Engineer: Which surface of the target does the binder cover?

Analyst: Mostly loops, with a little exposed strand. The target is a cyclic nucleotide-binding domain-containing protein from Alphaproteobacteria, and the sequence may be one domain of it. The covered surface mixes basic residues, an acidic stretch, nonpolar side chains and a glycine. Everything discussed here, structures and outcomes alike, is a computed prediction; no assay stands behind it.

Engineer: These are the starting sequences. The binder is a nanobody, and both chains are numbered sequentially from their first residue.

Target: MEQVHLYKGEVAVMAGTEADHFFLVRHGRLTRVDINDKDSDYAENEMLGITNVLRRQAYRHTYVASLTTTLVKLDQSVITSRLAEQSKSFQALFGNIVGQLDGG

Starting nanobody: QVQLVESGGGSVQAGGSLRLSCAASGYIDSIDIVAWFRQAPGKGDERVAVIVTASGWPNYADSVKGRFTISQDNAKNTVYLQMNSLKPEDTALYYCASRSFDDPDGEYKNWGQGTQVTVSS

Engineer: How does the starting design sit on that surface?

Analyst: In the predicted structure, the binder's third loop (CDR3) places Phe101 against target Lys8, Thr31, Val64 and Ser66, while its Arg99 and Asp102 form salt bridges with target Asp39 and Arg29. In CDR1, binder Asp32 pairs with target Lys8 and Ile33 meets Val33. In CDR2, binder Val50 rests on target Ile35, Val52 and Ser55 on Gly9, and Trp57 on Val11, Val33 and Thr62. Binder Arg47, a framework residue, reaches target Ile35 and Asp37.

Engineer: The first candidate changes tryptophan 57 to valine. What is at stake?

Analyst: A large aromatic side chain in CDR2 that covers target Val11, Val33 and Thr62. The substitution is computed to be favorable, so valine 57 enters the working design. Val57 touches target Val11 and Met14. Nearby, binder Ala54 gains Gly9 and Asp102 gains a salt bridge with Lys8, while binder Ile33 loses Val33 and Val52 loses Gly9. A compact nonpolar side chain probably suits this patch better than a bulky one.

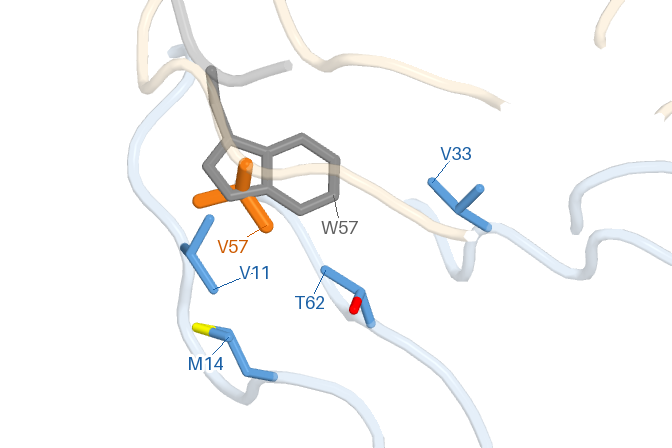
Tryptophan 57 to valine, with the old side chain in gray, the new one in orange and target Val11, Met14, Val33 and Thr62 in blue. Throughout, dashed lines are the polar contacts of just the one model drawn; the text goes by what most predictions agree on, which may be fewer bonds.

Engineer: Next, serine 55 to proline, also in CDR2.

Analyst: In the working design, Ser55 makes only light contact with target Gly9 and Val11. The predicted effect is strongly negative, and serine stays. The model finds no dependable placement for this candidate, so there are no new contacts to read. Proline is bulkier and more rigid than serine, which may be too much for this spot.

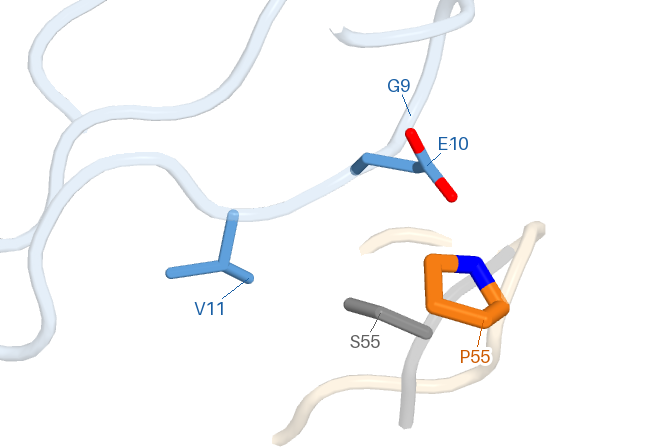
Serine 55 to proline, beside target Gly9, Glu10 and Val11.

Engineer: What about phenylalanine 101 to methionine, in CDR3?

Analyst: Phe101 lies against target Lys8, Thr31, Val64 and Ser66, and its backbone hydrogen-bonds to Arg29. Predicted binding is weaker with methionine, so the working design is unchanged. Met101 keeps only Lys8 and Ser66, and the whole pose shifts: binder Arg47 and Val50 both lose target Ile35, and Arg47 also loses its hydrogen bond to the backbone of Asp37. In return, Arg47 meets Asp34 and Val52 meets Gly9. The likely reason is that methionine cannot replace the broad contact of the aromatic ring.

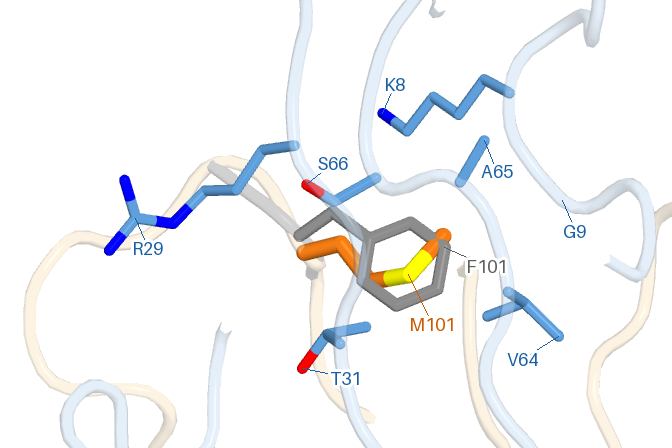
Phenylalanine 101 to methionine, with target Lys8, Gly9, Arg29, Thr31, Val64, Ala65 and Ser66.

Engineer: Then valine 50 to leucine, in CDR2.

Analyst: Val50 rests on target Ile35. The substitution is computed to be neutral, and valine is kept. Leu50 still covers Ile35 and adds Val33, but the extra contact brings no predicted gain. Both side chains are nonpolar and close in size, which probably explains the tie.

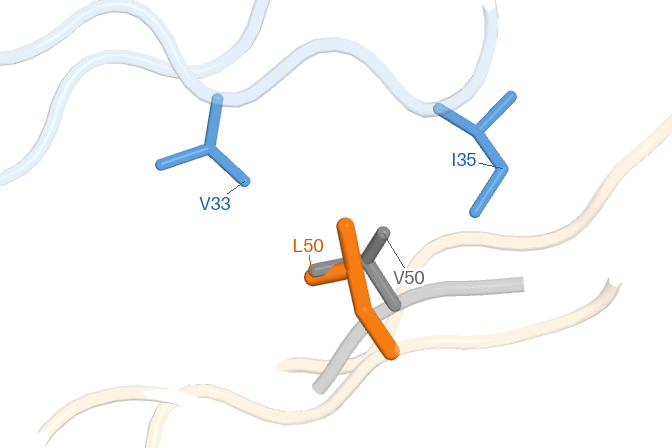
Valine 50 to leucine, with target Val33 and Ile35.

Engineer: One candidate pairs two CDR2 substitutions: serine 55 to valine and valine 57 to arginine.

Analyst: Ser55 lightly touches target Gly9 and Val11; Val57 covers Val11 and Met14. Together the substitutions are computed to be highly unfavorable, and neither is carried forward. No reliable pose emerges. Arginine would bring a charge to a largely nonpolar patch, a plausible problem, but the pair cannot show how much each substitution contributes.

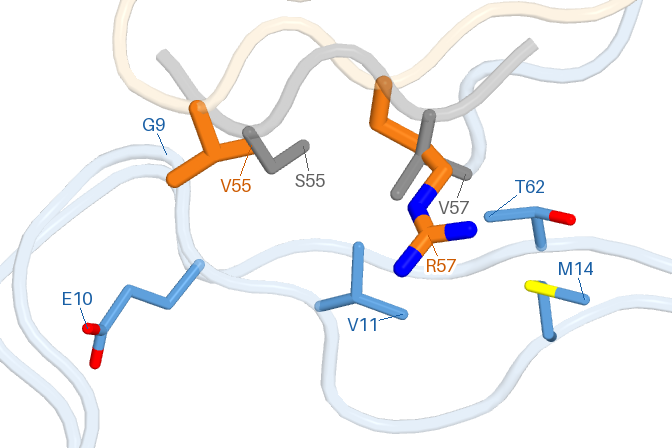
Serine 55 to valine and valine 57 to arginine, with target Gly9, Glu10, Val11, Met14 and Thr62.

Engineer: And isoleucine 28 to threonine, in CDR1?

Analyst: Ile28 has no lasting contact with the target. The predicted effect is nil, and isoleucine remains. Thr28 makes no lasting contact either, so the trade of a nonpolar side chain for a polar one probably goes unnoticed by the target.

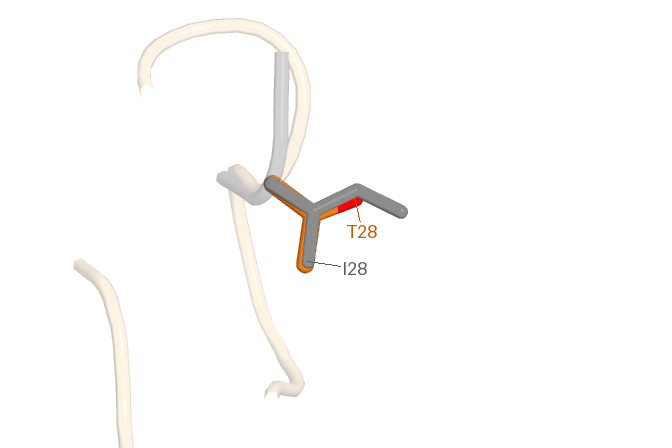
Isoleucine 28 to threonine, where no target residue is close enough to be drawn.

Engineer: Another pair: valine 52 to leucine in CDR2 with phenylalanine 101 to leucine in CDR3.

Analyst: Val52 meets target Val64. Phe101 covers Lys8, Thr31, Val64 and Ser66, with its backbone bonded to Arg29. Predicted binding is far weaker for the pair, so both original residues stay. The model gives no trustworthy placement. Losing the aromatic ring at 101 may well hurt, as it seems to with methionine, but this candidate alone cannot separate the two substitutions.

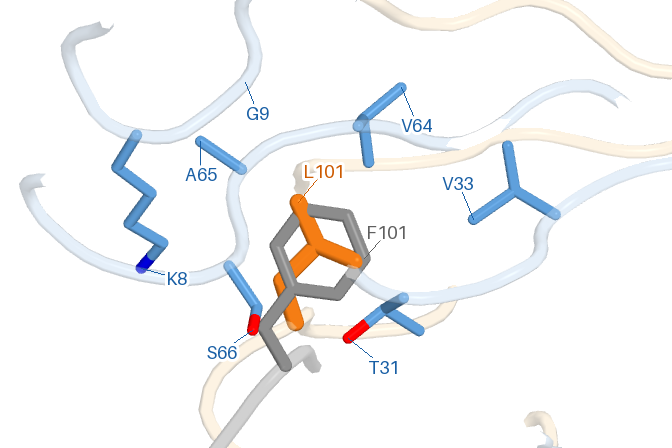
Phenylalanine 101 to leucine, with target Lys8, Gly9, Thr31, Val33, Val64, Ala65 and Ser66.

Engineer: Now asparagine 59 to serine, at the end of CDR2, together with arginine 99 to lysine in CDR3.

Analyst: Asn59 hydrogen-bonds to target Thr62, and Arg99 holds a salt bridge with Asp39. The predicted effect is positive, and both substitutions join the working design. Lys99 keeps the salt bridge, as its positive charge would suggest. Ser59 only grazes Ile35 and Thr62, and binder Phe101 loses Thr31. These contacts do not explain the gain, nor do they show which substitution provides it.

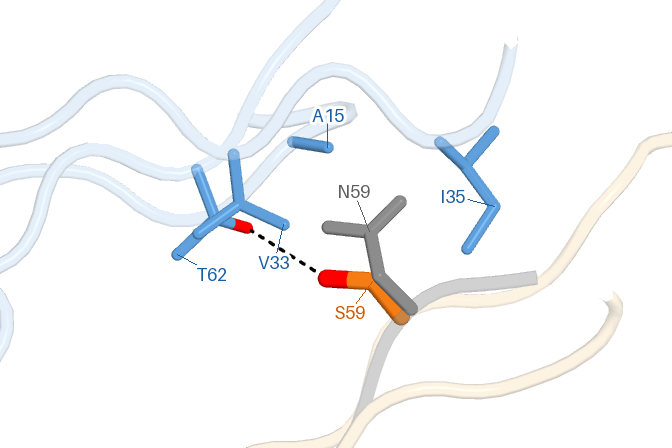
Asparagine 59 to serine, with target Ala15, Val33, Ile35 and Thr62.

Engineer: Back in CDR1, aspartate 32 to tryptophan.

Analyst: Asp32 now sits only at the edge of contact with target Lys8. Even so, the substitution is computed to be highly unfavorable, and aspartate stays. The candidate yields no dependable pose. Tryptophan removes a negative charge beside a positive lysine, a likely part of the cost.

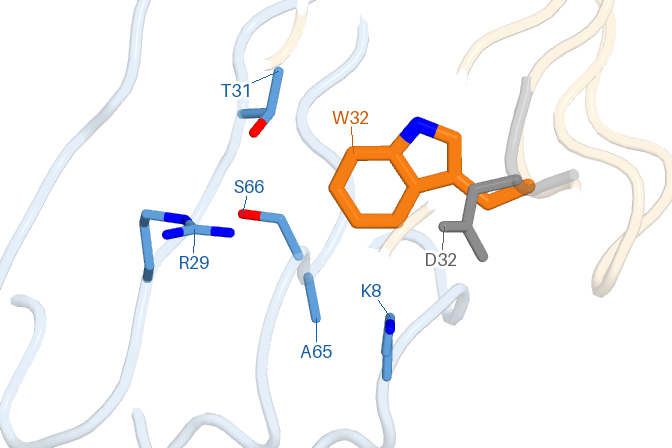
Aspartate 32 to tryptophan, laid onto the earlier design's pose, with target Lys8, Arg29, Thr31, Ala65 and Ser66.

Engineer: Serine 55 to asparagine, paired with lysine 99 to glutamine?

Analyst: Ser55 lightly touches target Gly9 and Val11, and Lys99 is in a salt bridge with Asp39. Predicted binding is much weaker, so the working design keeps both residues. Again the model offers no placement to interpret. Neutral glutamine cannot form that salt bridge, which may matter, though the larger side chain at 55 could be equally to blame.

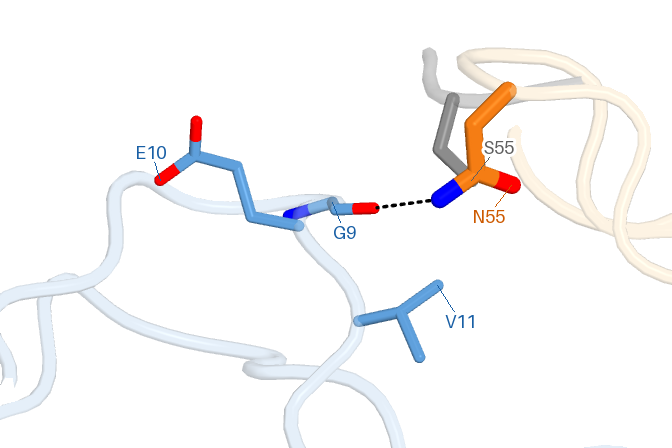
Serine 55 to asparagine, with target Gly9, Glu10 and Val11.

Engineer: Serine 55 to threonine keeps the hydroxyl and adds a methyl group. How does it fare?

Analyst: The starting point is the same light contact with target Gly9 and Val11. The predicted effect is negative, and serine is retained. Yet Thr55 appears to gain: its side chain hydrogen-bonds to the backbone of Gly9, and it also rests on Gly9 and Glu10. Meanwhile binder Ala54 loses Gly9. Perhaps the added bulk disturbs the fit around this glycine, at a cost the new contacts don't repay.

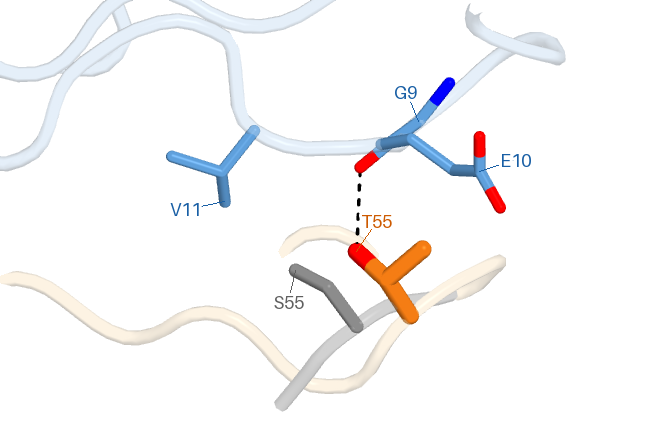
Serine 55 to threonine, with target Gly9, Glu10 and Val11.

Engineer: And phenylalanine 101 to tyrosine, which keeps the ring?

Analyst: Phe101 now covers target Lys8, Val64 and Ser66, with its backbone bonded to Arg29. Tyrosine is computed to be highly unfavorable there, so phenylalanine stays. Tyr101 reproduces every one of those contacts; the only listed loss is between binder Val57 and target Met14. The contacts therefore explain little. The added polar hydroxyl may be poorly accommodated, but that is a guess.

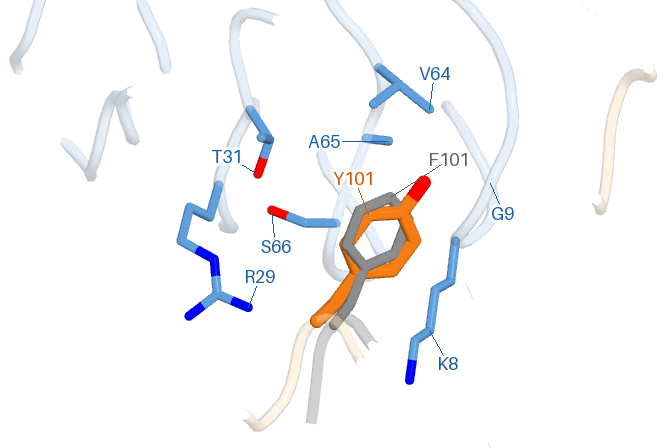
Phenylalanine 101 to tyrosine, with target Lys8, Gly9, Arg29, Thr31, Val64, Ala65 and Ser66.

Engineer: Serine 55 to leucine, then.

Analyst: Ser55 still has just its slight contact with target Gly9 and Val11. Predicted binding falls sharply with leucine, and the substitution is dropped. No pose is clear enough to describe. Leucine is much larger than serine and nonpolar, so crowding is the likeliest explanation.

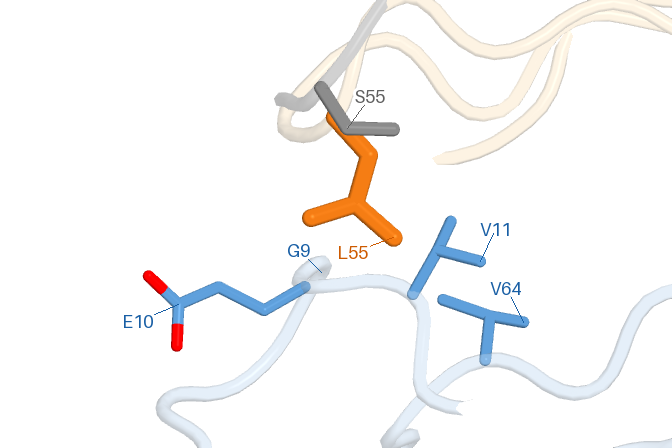
Serine 55 to leucine, laid onto the earlier design's pose, with target Gly9, Glu10, Val11 and Val64.

Engineer: What does valine 52 to methionine do?

Analyst: Val52 touches target Gly9 and Val64 in the working design. The predicted effect is strongly negative, and valine remains. Met52 keeps Val64 but trades Gly9 for Val33, which binder Ile33 also reaches. Binder Arg47 rearranges: it gives up its hydrogen bonds to the backbones of Asp34 and Asp37 and its salt bridge with Asp39, and takes a bond to the backbone of Ile35 and a salt bridge with Asp37. Methionine's longer, more flexible side chain may be what unsettles the fit.

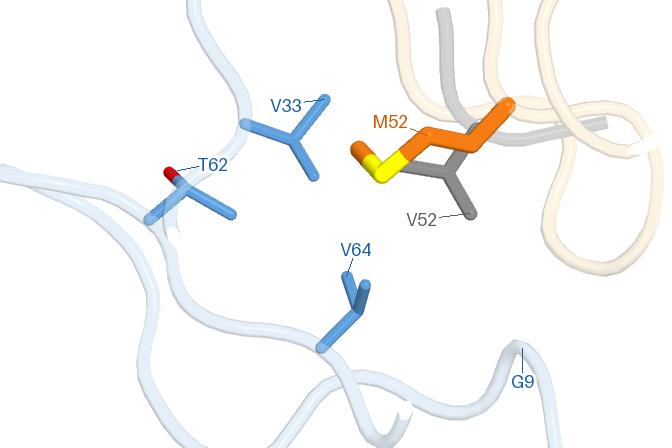
Valine 52 to methionine, with target Gly9, Val33, Thr62 and Val64.

Engineer: Serine 59 to glycine removes a side chain altogether. Does that matter?

Analyst: Ser59 only brushes target Ile35 and Thr62. Still, glycine is computed to be unfavorable, and serine keeps its place. Gly59 retains a faint contact with Ile35 and loses Thr62. The missing side chain, or the looser backbone that glycine allows, may account for the drop.

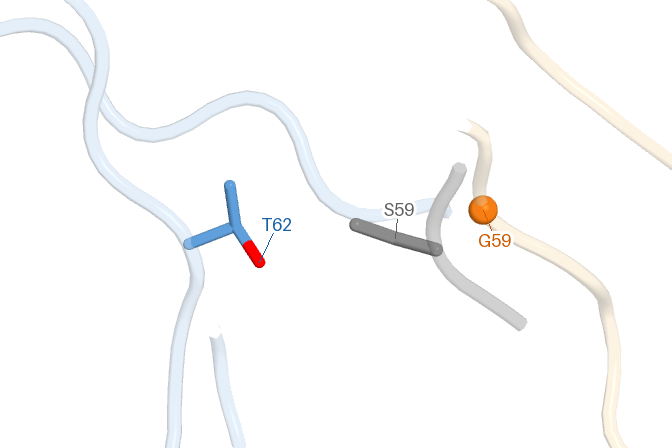
Serine 59 to glycine, with target Thr62.

Engineer: Aspartate 32 to threonine is a smaller change than tryptophan.

Analyst: It replaces the same acidic residue at the edge of target Lys8. Predicted binding is again far weaker, and aspartate is kept. This candidate has no reliable pose either. Threonine is small and polar but uncharged, so the result fits the idea that the negative charge matters here.

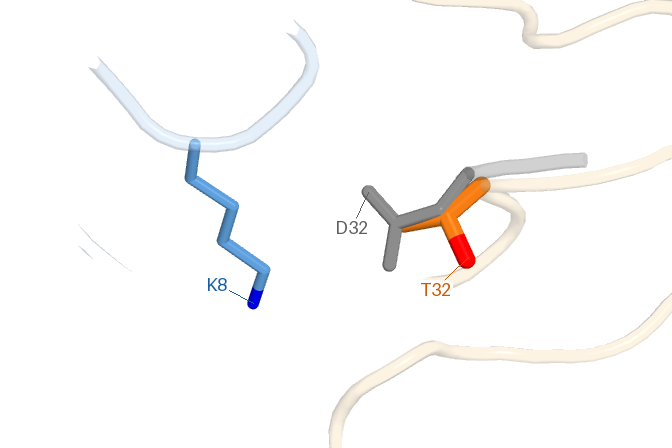
Aspartate 32 to threonine, with target Lys8.

Engineer: Two aromatics come in together: alanine 54 to tyrosine in CDR2 and aspartate 102 to phenylalanine in CDR3.

Analyst: Ala54 rests on target Gly9, and Asp102 forms a salt bridge with Lys8. The pair is computed to be highly unfavorable, and the working design stands. Tyr54 moves to Lys8, and Phe102 lands on Leu67. Binder Val52 gains Val33, while binder Arg47 swaps Asp34, Asp39 and the backbone of Asp37 for the backbone of Ile35 and a salt bridge with Asp37. Losing the charge pair with Lys8 is a plausible cost, but the substitutions cannot be judged separately.

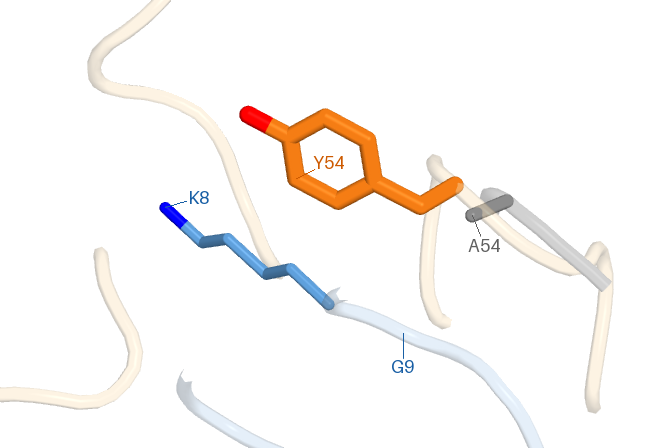
Alanine 54 to tyrosine, with target Lys8 and Gly9.

Engineer: Valine 57 to tryptophan restores the starting residue in the current background.

Analyst: Val57 covers target Val11 and Met14. The predicted effect is negative, so valine stays. Trp57 keeps Val11 and swaps Met14 for Thr62. Binder Val52 gains Val33, and Arg47 loses Asp34, Asp37 and Asp39 but gains the backbone of Ile35. This agrees with the earlier exchange in the other direction: the bulk of tryptophan seems not to suit this patch.

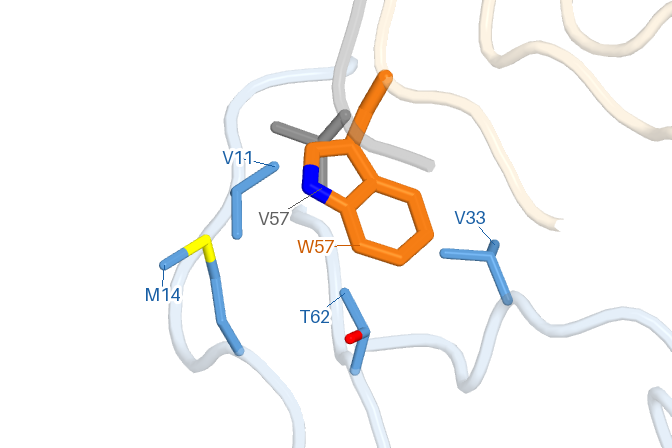
Valine 57 to tryptophan, with target Val11, Met14, Val33 and Thr62.

Engineer: And valine 52 to leucine, this time alone?

Analyst: Val52 touches target Gly9 and Val64. The substitution is computed to be favorable, and leucine 52 enters the working design. Leu52 keeps Val64 and gives up Gly9, so counting contacts doesn't explain the gain; a larger nonpolar side chain may simply cover Val64 better. It also suggests that leucine 52 was not the main problem in the earlier pair with leucine 101, though the background has changed since.

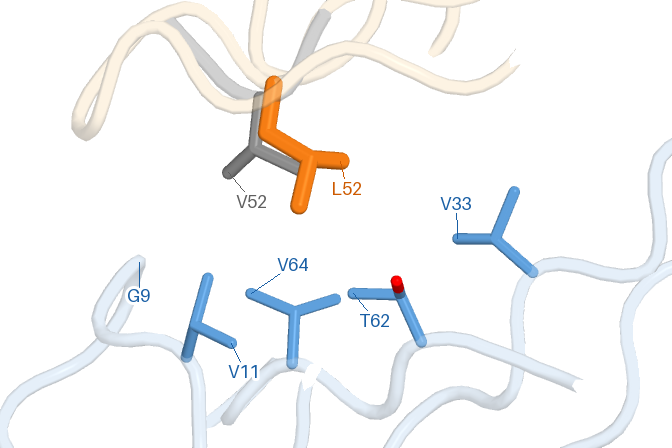
Valine 52 to leucine, with target Gly9, Val11, Val33, Thr62 and Val64.

Engineer: With all the candidates considered, which design is the overall best?

Analyst: The one carrying valine 57, serine 59, lysine 99 and leucine 52. Its predicted binding is far stronger than that of the starting design.

Final nanobody: QVQLVESGGGSVQAGGSLRLSCAASGYIDSIDIVAWFRQAPGKGDERVAVILTASGVPSYADSVKGRFTISQDNAKNTVYLQMNSLKPEDTALYYCASKSFDDPDGEYKNWGQGTQVTVSS

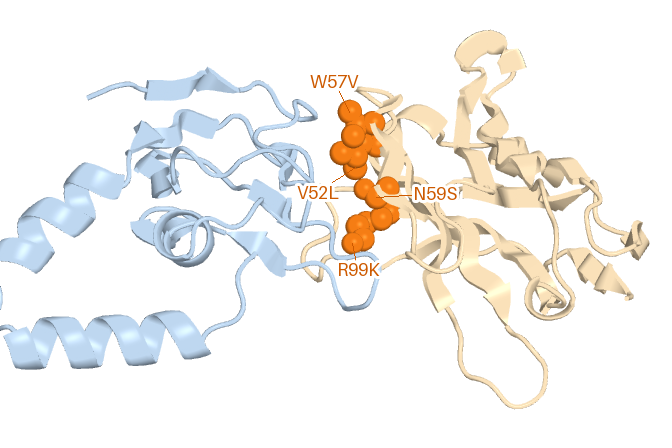
The whole final complex, with the target in pale blue, the binder in pale orange and the side chains that differ from the start as orange spheres.

Engineer: So what does this target want from a binder?

Analyst: The predictions favor a nonpolar center framed by matched charges. At binder position 101, phenylalanine covers target Lys8, Val64 and Ser66; methionine and tyrosine each do worse, and leucine fails in a pair. Position 52 wants a nonpolar side chain against Val64, with leucine ahead of valine and methionine poor. Position 57 favors compact valine near Val11 over tryptophan, and arginine there fails alongside another substitution. Position 50 accepts valine or leucine against Ile35.

Engineer: And the charges?

Analyst: Keep aspartate at 32, near target Lys8, since both uncharged replacements are predicted to be far worse. Asp102 also pairs with Lys8, but it is tested only together with position 54. A basic residue at 99 suits Asp39; glutamine fails there, though only in a pair. Binder Arg47 reaches the acidic stretch from Asp34 to Asp39, and binder Glu107 pairs with target Lys38; neither is varied, so their importance is inferred from contacts alone.

Engineer: What should a designer avoid?

Analyst: Bulk at position 55, above all. Next to target Gly9, serine outperforms proline, threonine and leucine individually, and the pairs containing valine or asparagine fail too. At 59, serine is favored over glycine, while its advantage over asparagine is seen only together with lysine 99. Position 28, away from the target, appears free to vary, at least between isoleucine and threonine. And a new contact is not a gain in itself: threonine 55 adds several and is still predicted to bind more weakly.